# Side-chain changes in an antibody Fv against a phage tail assembly chaperone-like protein

The target is a bacterial protein containing a phage tail assembly chaperone-like domain. Its binding site lies in the N-terminal half of the sequence shown and consists mostly of loops, with some strand and helix. The binder is an antibody Fv. All structures are computed, as is every verdict on whether a change strengthens, weakens or maintains binding.

Target sequence: MEHGFFHPSRGYWQTNSEPPQHILDGYPEGTVEVPLKPGANYEWDGLKWVQLPPPAPTEDEILSQRDALLKESDWTQLPDTPVDQSTWVTYRQELRDIPQQEGFPESVIWPTKPEQ

Starting Fv: VH: QVQLTESGPGLVAPSQSLSITCTVSGFSLTKYFIHWVRQPPGKGLEWLVVINPDGRAEYNSALKSRLSISKDNSKSQVFLKMNSLQTDDTAMYYCARGFKMAYWGQGTTLTVSS VL: DIELTQSPATLSVTPGDSVSLSCRASQSVLSMLHWYQQKSHESPRLLIKYASDLESGIPSRFSGSGSGTDFTLSINSVETEDFGMYFCQQIMDYPYTFGGGTKLEIK

Binder residues are marked heavy or light and numbered sequentially along each chain; all other residues belong to the target. Each candidate is built from, and compared with, the template, meaning the best design so far.

## 1. Heavy R56G

With heavy R56G in CDR-H2, predicted affinity is much lower. The arginine hydrogen-bonds to the backbone of D45 and lies against G46 and L47. Glycine leaves no side chain to cover this loop, which may be why the candidate has no reliable pose. The starting design remains the template.

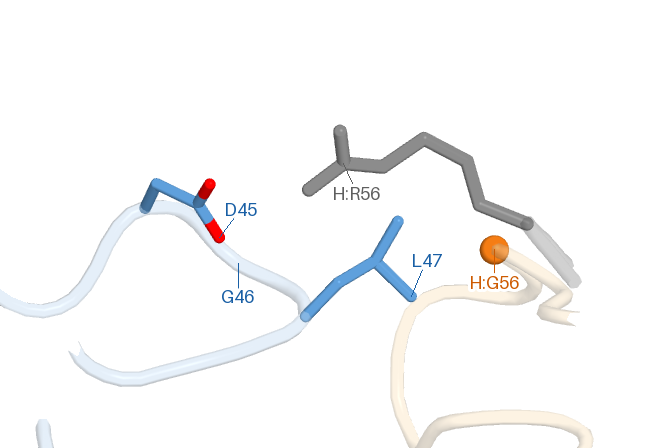
Heavy R56G is overlaid on the template's pose near D45, G46 and L47, with the old side chain gray, the new one orange and target residues blue. Here and below, any dashes link polar atoms that lie close in one sampled model; the discussion ignores those that don't recur across predictions.

## 2. Heavy P53Y and R56Y

The paired CDR-H2 changes heavy P53Y and R56Y are expected to hurt. Heavy Y53 keeps the proline's contact with V32 and adds hydrogen bonds to W44 and the G46 backbone, but heavy Y56 only grazes L47. The lost arginine contacts may outweigh the new bonds, and neither change is kept.

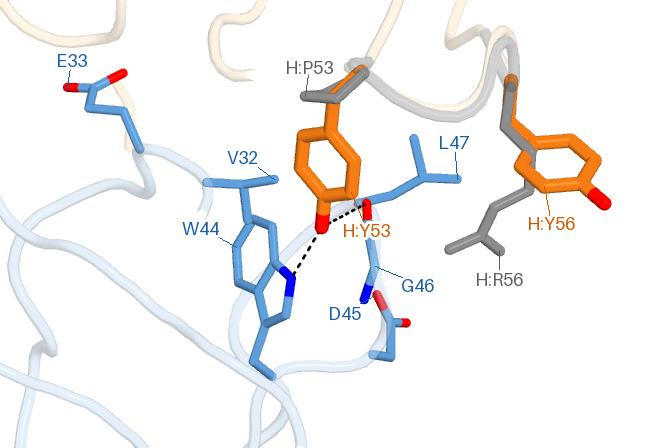
Heavy P53Y and R56Y are shown with V32, W44 and D45 to L47.

## 3. Light D53M

Light D53M, in CDR-L2, leaves predicted affinity about the same. The aspartate hardly reaches M1, whereas methionine rests against L36. Meanwhile heavy K100 loses its salt bridge to E2 and heavy Y103 its packing against E18. Gain and loss may cancel, and the template stands.

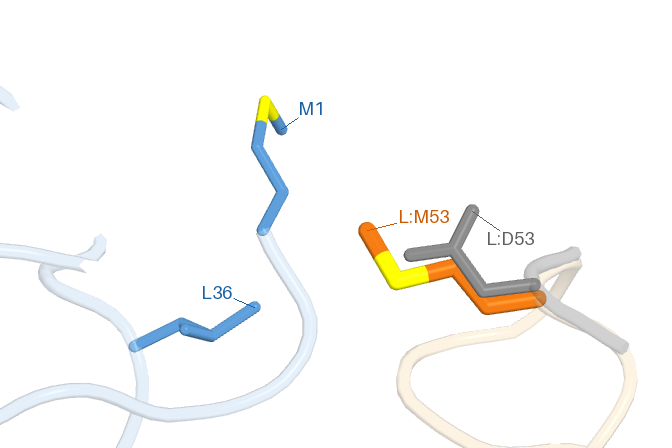
Light D53M is shown with M1 and L36.

## 4. Heavy G98N

The candidate carrying heavy G98N in CDR-H3 ranks worse and is set aside. The glycine makes only marginal contact with E33, and the asparagine variant cannot be placed with confidence. Contacts do not explain this, although the loop may need glycine's small size or backbone freedom.

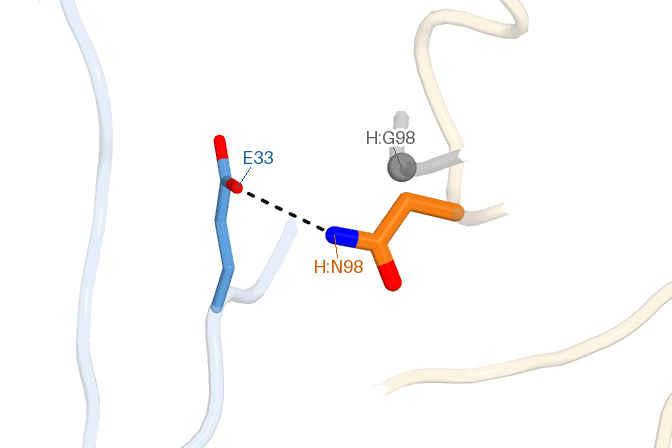
Heavy G98N is shown beside E33.

## 5. Heavy F99W and light D53H

When heavy F99W in CDR-H3 is combined with light D53H, predicted affinity increases. Tryptophan retains the phenylalanine's packing along E33, V34 and P35 and adds a hydrogen bond to E33 involving the backbone. The histidine settles against M1, which aspartate scarcely touched.

Elsewhere, heavy K100 gains a salt bridge to E18 and light L30 meets Y42, while heavy Y103 loses its hold on E18 and light Y94 its bond to the L47 backbone. Larger rings plausibly cover the surface better, but neither change can be credited alone. Both enter the template.

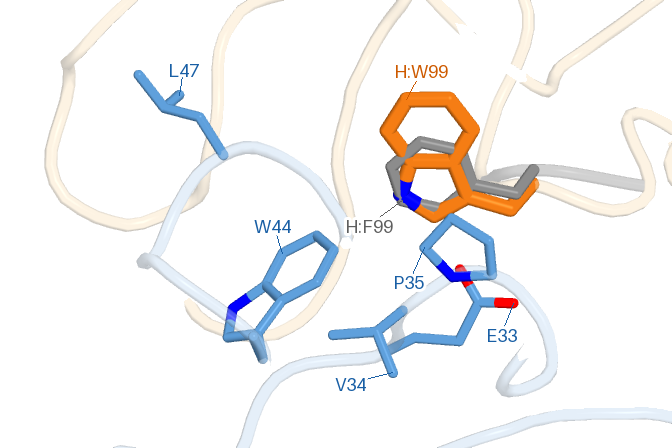
Heavy F99W is shown with E33, V34, P35, W44 and L47.

## 6. Light E55R

After light E55R in CDR-L2, the modelled interface deteriorates sharply. The glutamate sits near the like charge of E2, so reversing it looks attractive, yet arginine finds no stable target contact. Heavy K100 loses its salt bridge to E18 and trades packing on H3 for a hydrogen bond, while heavy Y103 bonds to E18 again. The added positive charge may disturb the lysines serving this acidic patch. The glutamate stays.

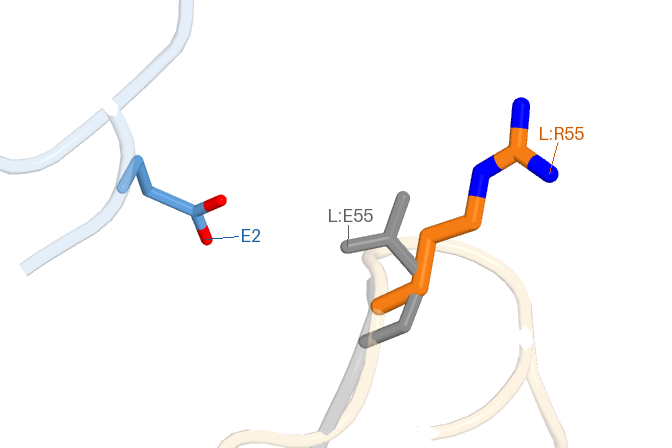
Light E55R is shown with E2.

## 7. Heavy R56I, W99F and K100S with light Y50L

Together, heavy R56I, W99F and K100S and light Y50L rank far worse, yielding no dependable pose. Serine cannot form the lysine's salt bridges to E2 and E18, and leucine lacks the hydroxyl with which light Y50, in CDR-L2, binds the L36 backbone. The side chains covering L47 and E33 to P35 also shrink. Blame cannot be apportioned, and all are discarded.

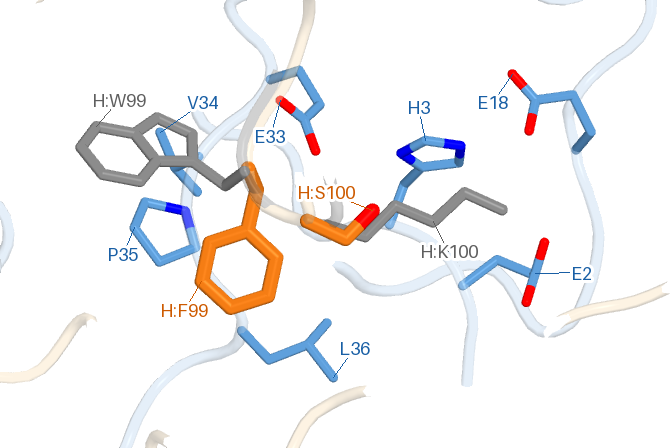
Heavy W99F and K100S are overlaid on the template's pose near E2, H3, E18 and E33 to L36.

## 8. Heavy Y103F with light K49D, E55R and Y96F

Predicted affinity falls steeply with heavy Y103F and light K49D, E55R and Y96F. The tyrosines, in CDR-H3 and CDR-L3, only brush the target, but the framework residue light K49 forms a salt bridge with E2, which aspartate would repel. Since light E55R is damaging by itself, the cost of that repulsion is uncertain. No convincing pose emerges, and the template is unchanged.

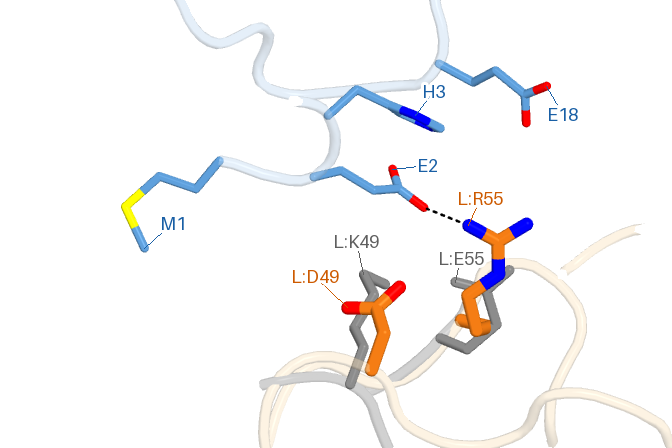
Light K49D and E55R are shown with M1, E2, H3 and E18.

## 9. Heavy Y32V, R56D and A57G with light D93E

The combination of heavy Y32V, R56D and A57G with light D93E is expected to hurt greatly. Valine removes the CDR-H1 ring lying against E33, and aspartate puts a short acid where arginine covered G46 and L47. Heavy A57 has little contact to lose, and glutamate could in principle preserve light D93's salt bridge to K48. Without a trustworthy pose the cause stays open, and nothing is carried forward.

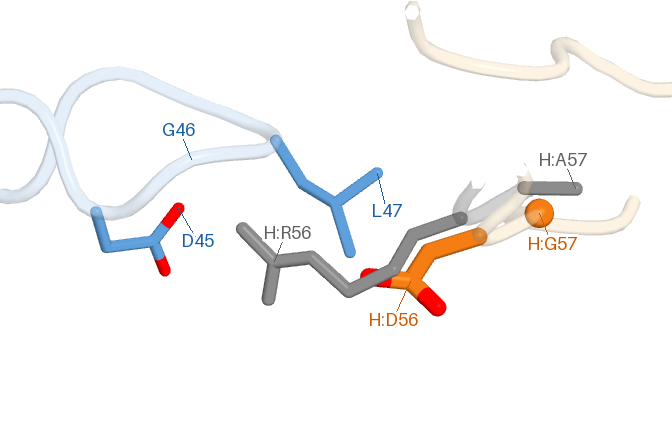
Heavy R56D and A57G are shown with D45, G46 and L47.

## 10. Heavy W99K

Heavy W99K makes predicted affinity far lower. Lysine might seem a partner for E33, but the tryptophan also spreads across nonpolar V34 and P35, and without it the pose becomes uncertain. As phenylalanine also supports a pose, the position appears to need a broad aromatic face. Tryptophan is retained.

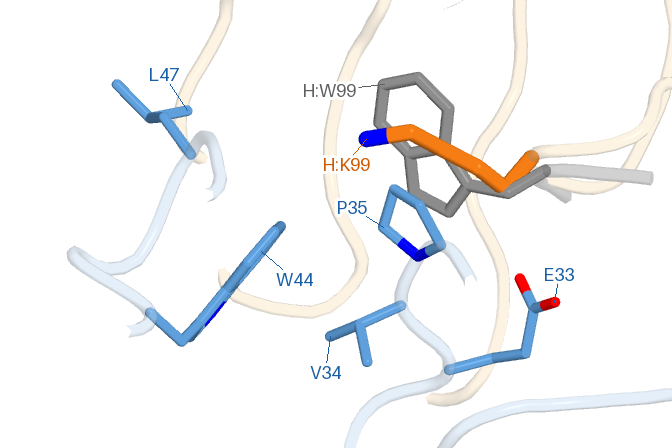
Heavy W99K is overlaid on the template's pose near E33, V34, P35, W44 and L47.

## 11. Heavy Y32R and F33I

The modelled interface deteriorates markedly under heavy Y32R and F33I, both in CDR-H1. In the template, the tyrosine lies against E33 and the phenylalanine against W44 and L47. Neither replacement offers a flat ring, which may account for the lack of a credible pose, though their effects are not separated. The pair is dropped.

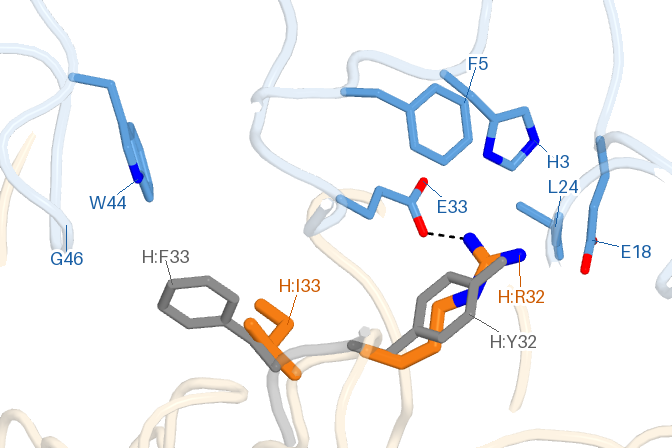
Heavy Y32R and F33I are shown with nearby residues including E18, E33 and W44.

## 12. Heavy K100Q and light Y50F

Heavy K100Q with light Y50F ranks much worse. Glutamine gives up the charge that pairs with E2 and E18, and phenylalanine the hydroxyl that binds the L36 backbone. Either loss could underlie the poorly defined pose, and the template keeps both original residues.

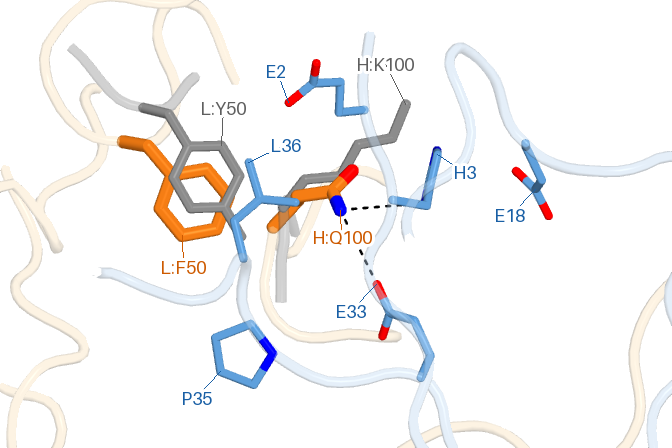
Heavy K100Q and Y50F of the light chain are shown with E2, H3, E18, E33, P35 and L36.

## 13. Heavy K31R, P53Q, E58G and K100T

Predicted affinity is higher with heavy K31R, P53Q, E58G and K100T. In CDR-H1, the lysine contributes only a backbone-to-backbone hydrogen bond with E33. Arginine keeps this, packs against T31 and hydrogen-bonds to the backbones of L24, Y27, P28 and T31. Its guanidinium group, a branched hydrogen-bond donor, suits the carbonyls where a helix gives way to a loop. Heavy Y32 also gains a bond to E18 and contact with L24.

Glutamine maintains the V32 contact, glycine nearly lets go of L47, and threonine abandons the salt bridges to E2 and E18, showing that these are dispensable here. The arginine is the likeliest source of the gain, but it is not isolated. All four changes join the template.

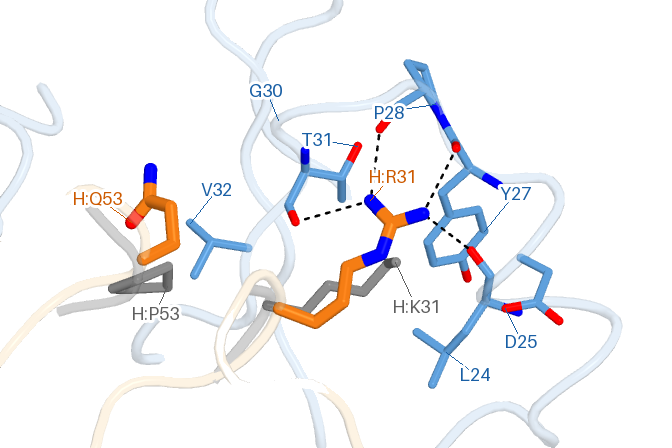
Heavy K31R and P53Q are shown with L24, D25, Y27, P28 and G30 to V32.

## 14. Heavy M101F

With heavy M101F in CDR-H3, the modelled interface improves. Neither residue touches the target consistently, so contacts offer no explanation. The ring may instead support the loop from within the Fv. This candidate becomes the template.

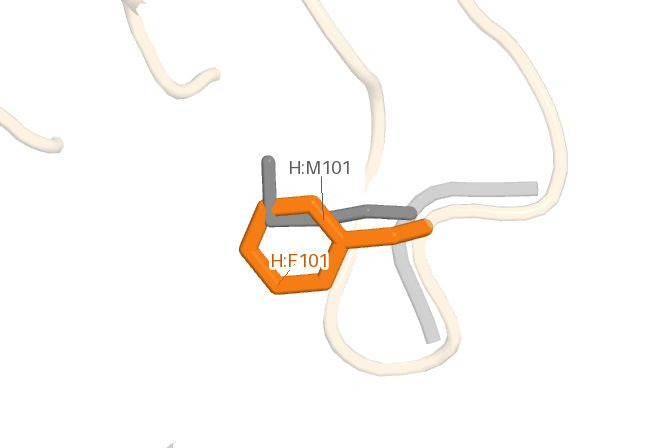
Heavy M101F is shown, with no target residue close enough to draw.

## 15. Heavy D54N and R56L

Predicted affinity holds roughly steady with heavy D54N and R56L in CDR-H2. Heavy position 54 has no lasting target contact in either form. Leucine loses the arginine's bond to the D45 backbone but still packs against L47. Given the poor results with glycine and tyrosine, covering L47 seems to matter more than charge. The template is retained.

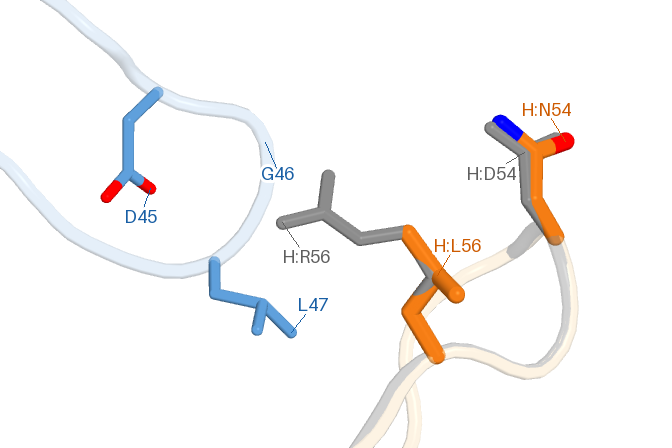
Heavy R56L and D54N are shown with D45, G46 and L47.

## 16. Heavy R31F and Y103N with light L30K and Y50F

Predicted affinity decreases substantially with heavy R31F and Y103N and light L30K and Y50F. Heavy F31 contacts F5, L24, Y27, T31 and E33, but its ring cannot reproduce the arginine's hydrogen bonds. Light F50 still touches L36 without bonding to its backbone. Light K30, in CDR-L1, adds Y42 to its P38 contact, while heavy N103 loses touch with E18.

Other contacts shift too, with heavy W99 reaching W44 and heavy F33 leaving L47. Extra packing apparently fails to replace the backbone bonds, and the set is rejected.

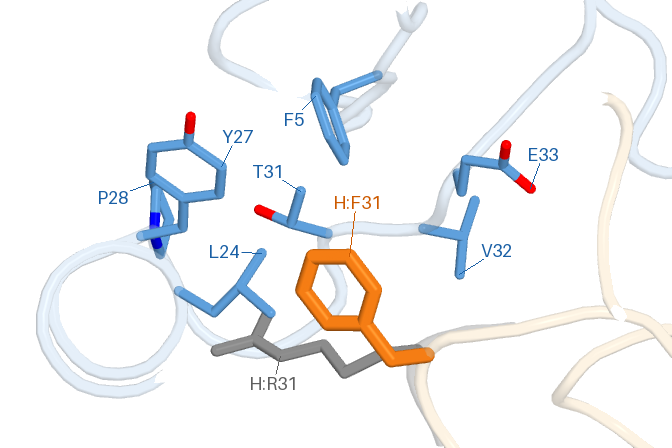
Heavy R31F is shown with F5, L24, Y27, P28 and T31 to E33.

## 17. Heavy R31S, R97Y and Y103N with light M92I

The candidate with heavy R31S, R97Y and Y103N and light M92I ranks far worse. Serine is too short to span the arginine's backbone partners, and tyrosine cannot keep heavy R97's salt bridge to E18. Heavy Y103's slight contact with E18 and light M92's packing against Y42 are also at stake. No pose is reliable enough to single out a cause, and none of the changes is adopted.

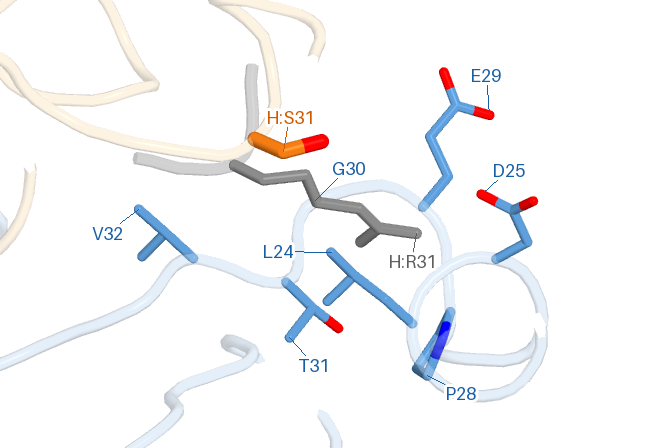
Heavy R31S is overlaid on the template's pose near L24, D25 and P28 to V32.

## 18. Light E55D

Light E55D has no appreciable effect on predicted affinity. Neither acid makes a steady target contact in this template, although heavy Y32 loses its contact with L24. Unlike arginine, aspartate preserves the charge, which may explain the tolerance. The template stays as it is.

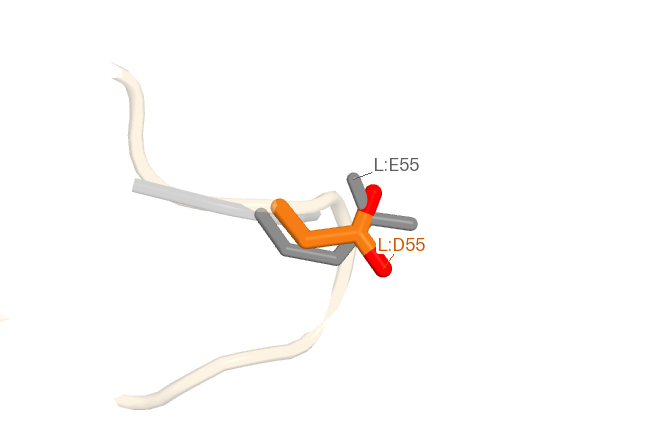
Light E55D is shown, with no target residue close enough to draw.

## What the predictions favor

The best design is candidate 14, carrying heavy K31R, P53Q, E58G, F99W, K100T and M101F and light D53H. It ranks far better than the start and has a confidently modelled interface.

Final Fv: VH: QVQLTESGPGLVAPSQSLSITCTVSGFSLTRYFIHWVRQPPGKGLEWLVVINQDGRAGYNSALKSRLSISKDNSKSQVFLKMNSLQTDDTAMYYCARGWTFAYWGQGTTLTVSS VL: DIELTQSPATLSVTPGDSVSLSCRASQSVLSMLHWYQQKSHESPRLLIKYASHLESGIPSRFSGSGSGTDFTLSINSVETEDFGMYFCQQIMDYPYTFGGGTKLEIK

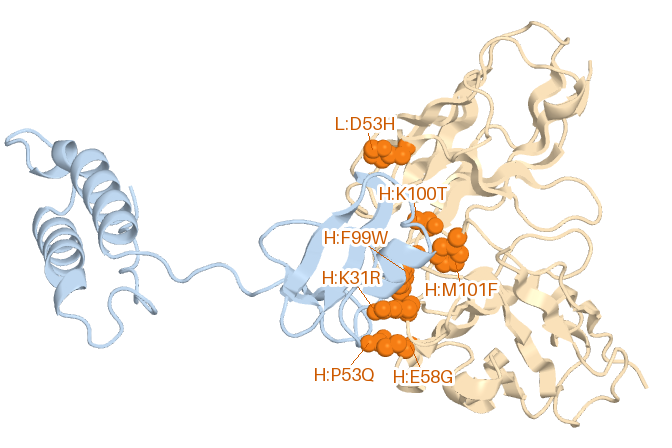
The final complex is shown with the target pale blue, the binder pale orange and the changed side chains as orange spheres.

The predictions favor a binder that engages the target's exposed backbone and covers the nonpolar surface beside it. Arginine at heavy 31 bonds to the backbone between L24 and T31, and tyrosine at light 50 to that of L36. Aromatic rings suit heavy 32, 33 and 99, covering L24, V32 to P35, W44 and L47. Heavy 56 needs a side chain that lies against L47, such as arginine or leucine. Complementary charges at heavy R97, light K49 and light D93 meet E18, E2 and K48, and phenylalanine is preferred to methionine at heavy 101. Most of these preferences rest on contacts and combined changes.

The clearest things to avoid are glycine at heavy 56, asparagine at heavy 98, lysine at heavy 99 and arginine at light 55, each unfavorable alone. Nearby acidic residues on the target are not reason enough to add positive charge, and additional packing is not expected to make up for lost backbone hydrogen bonds.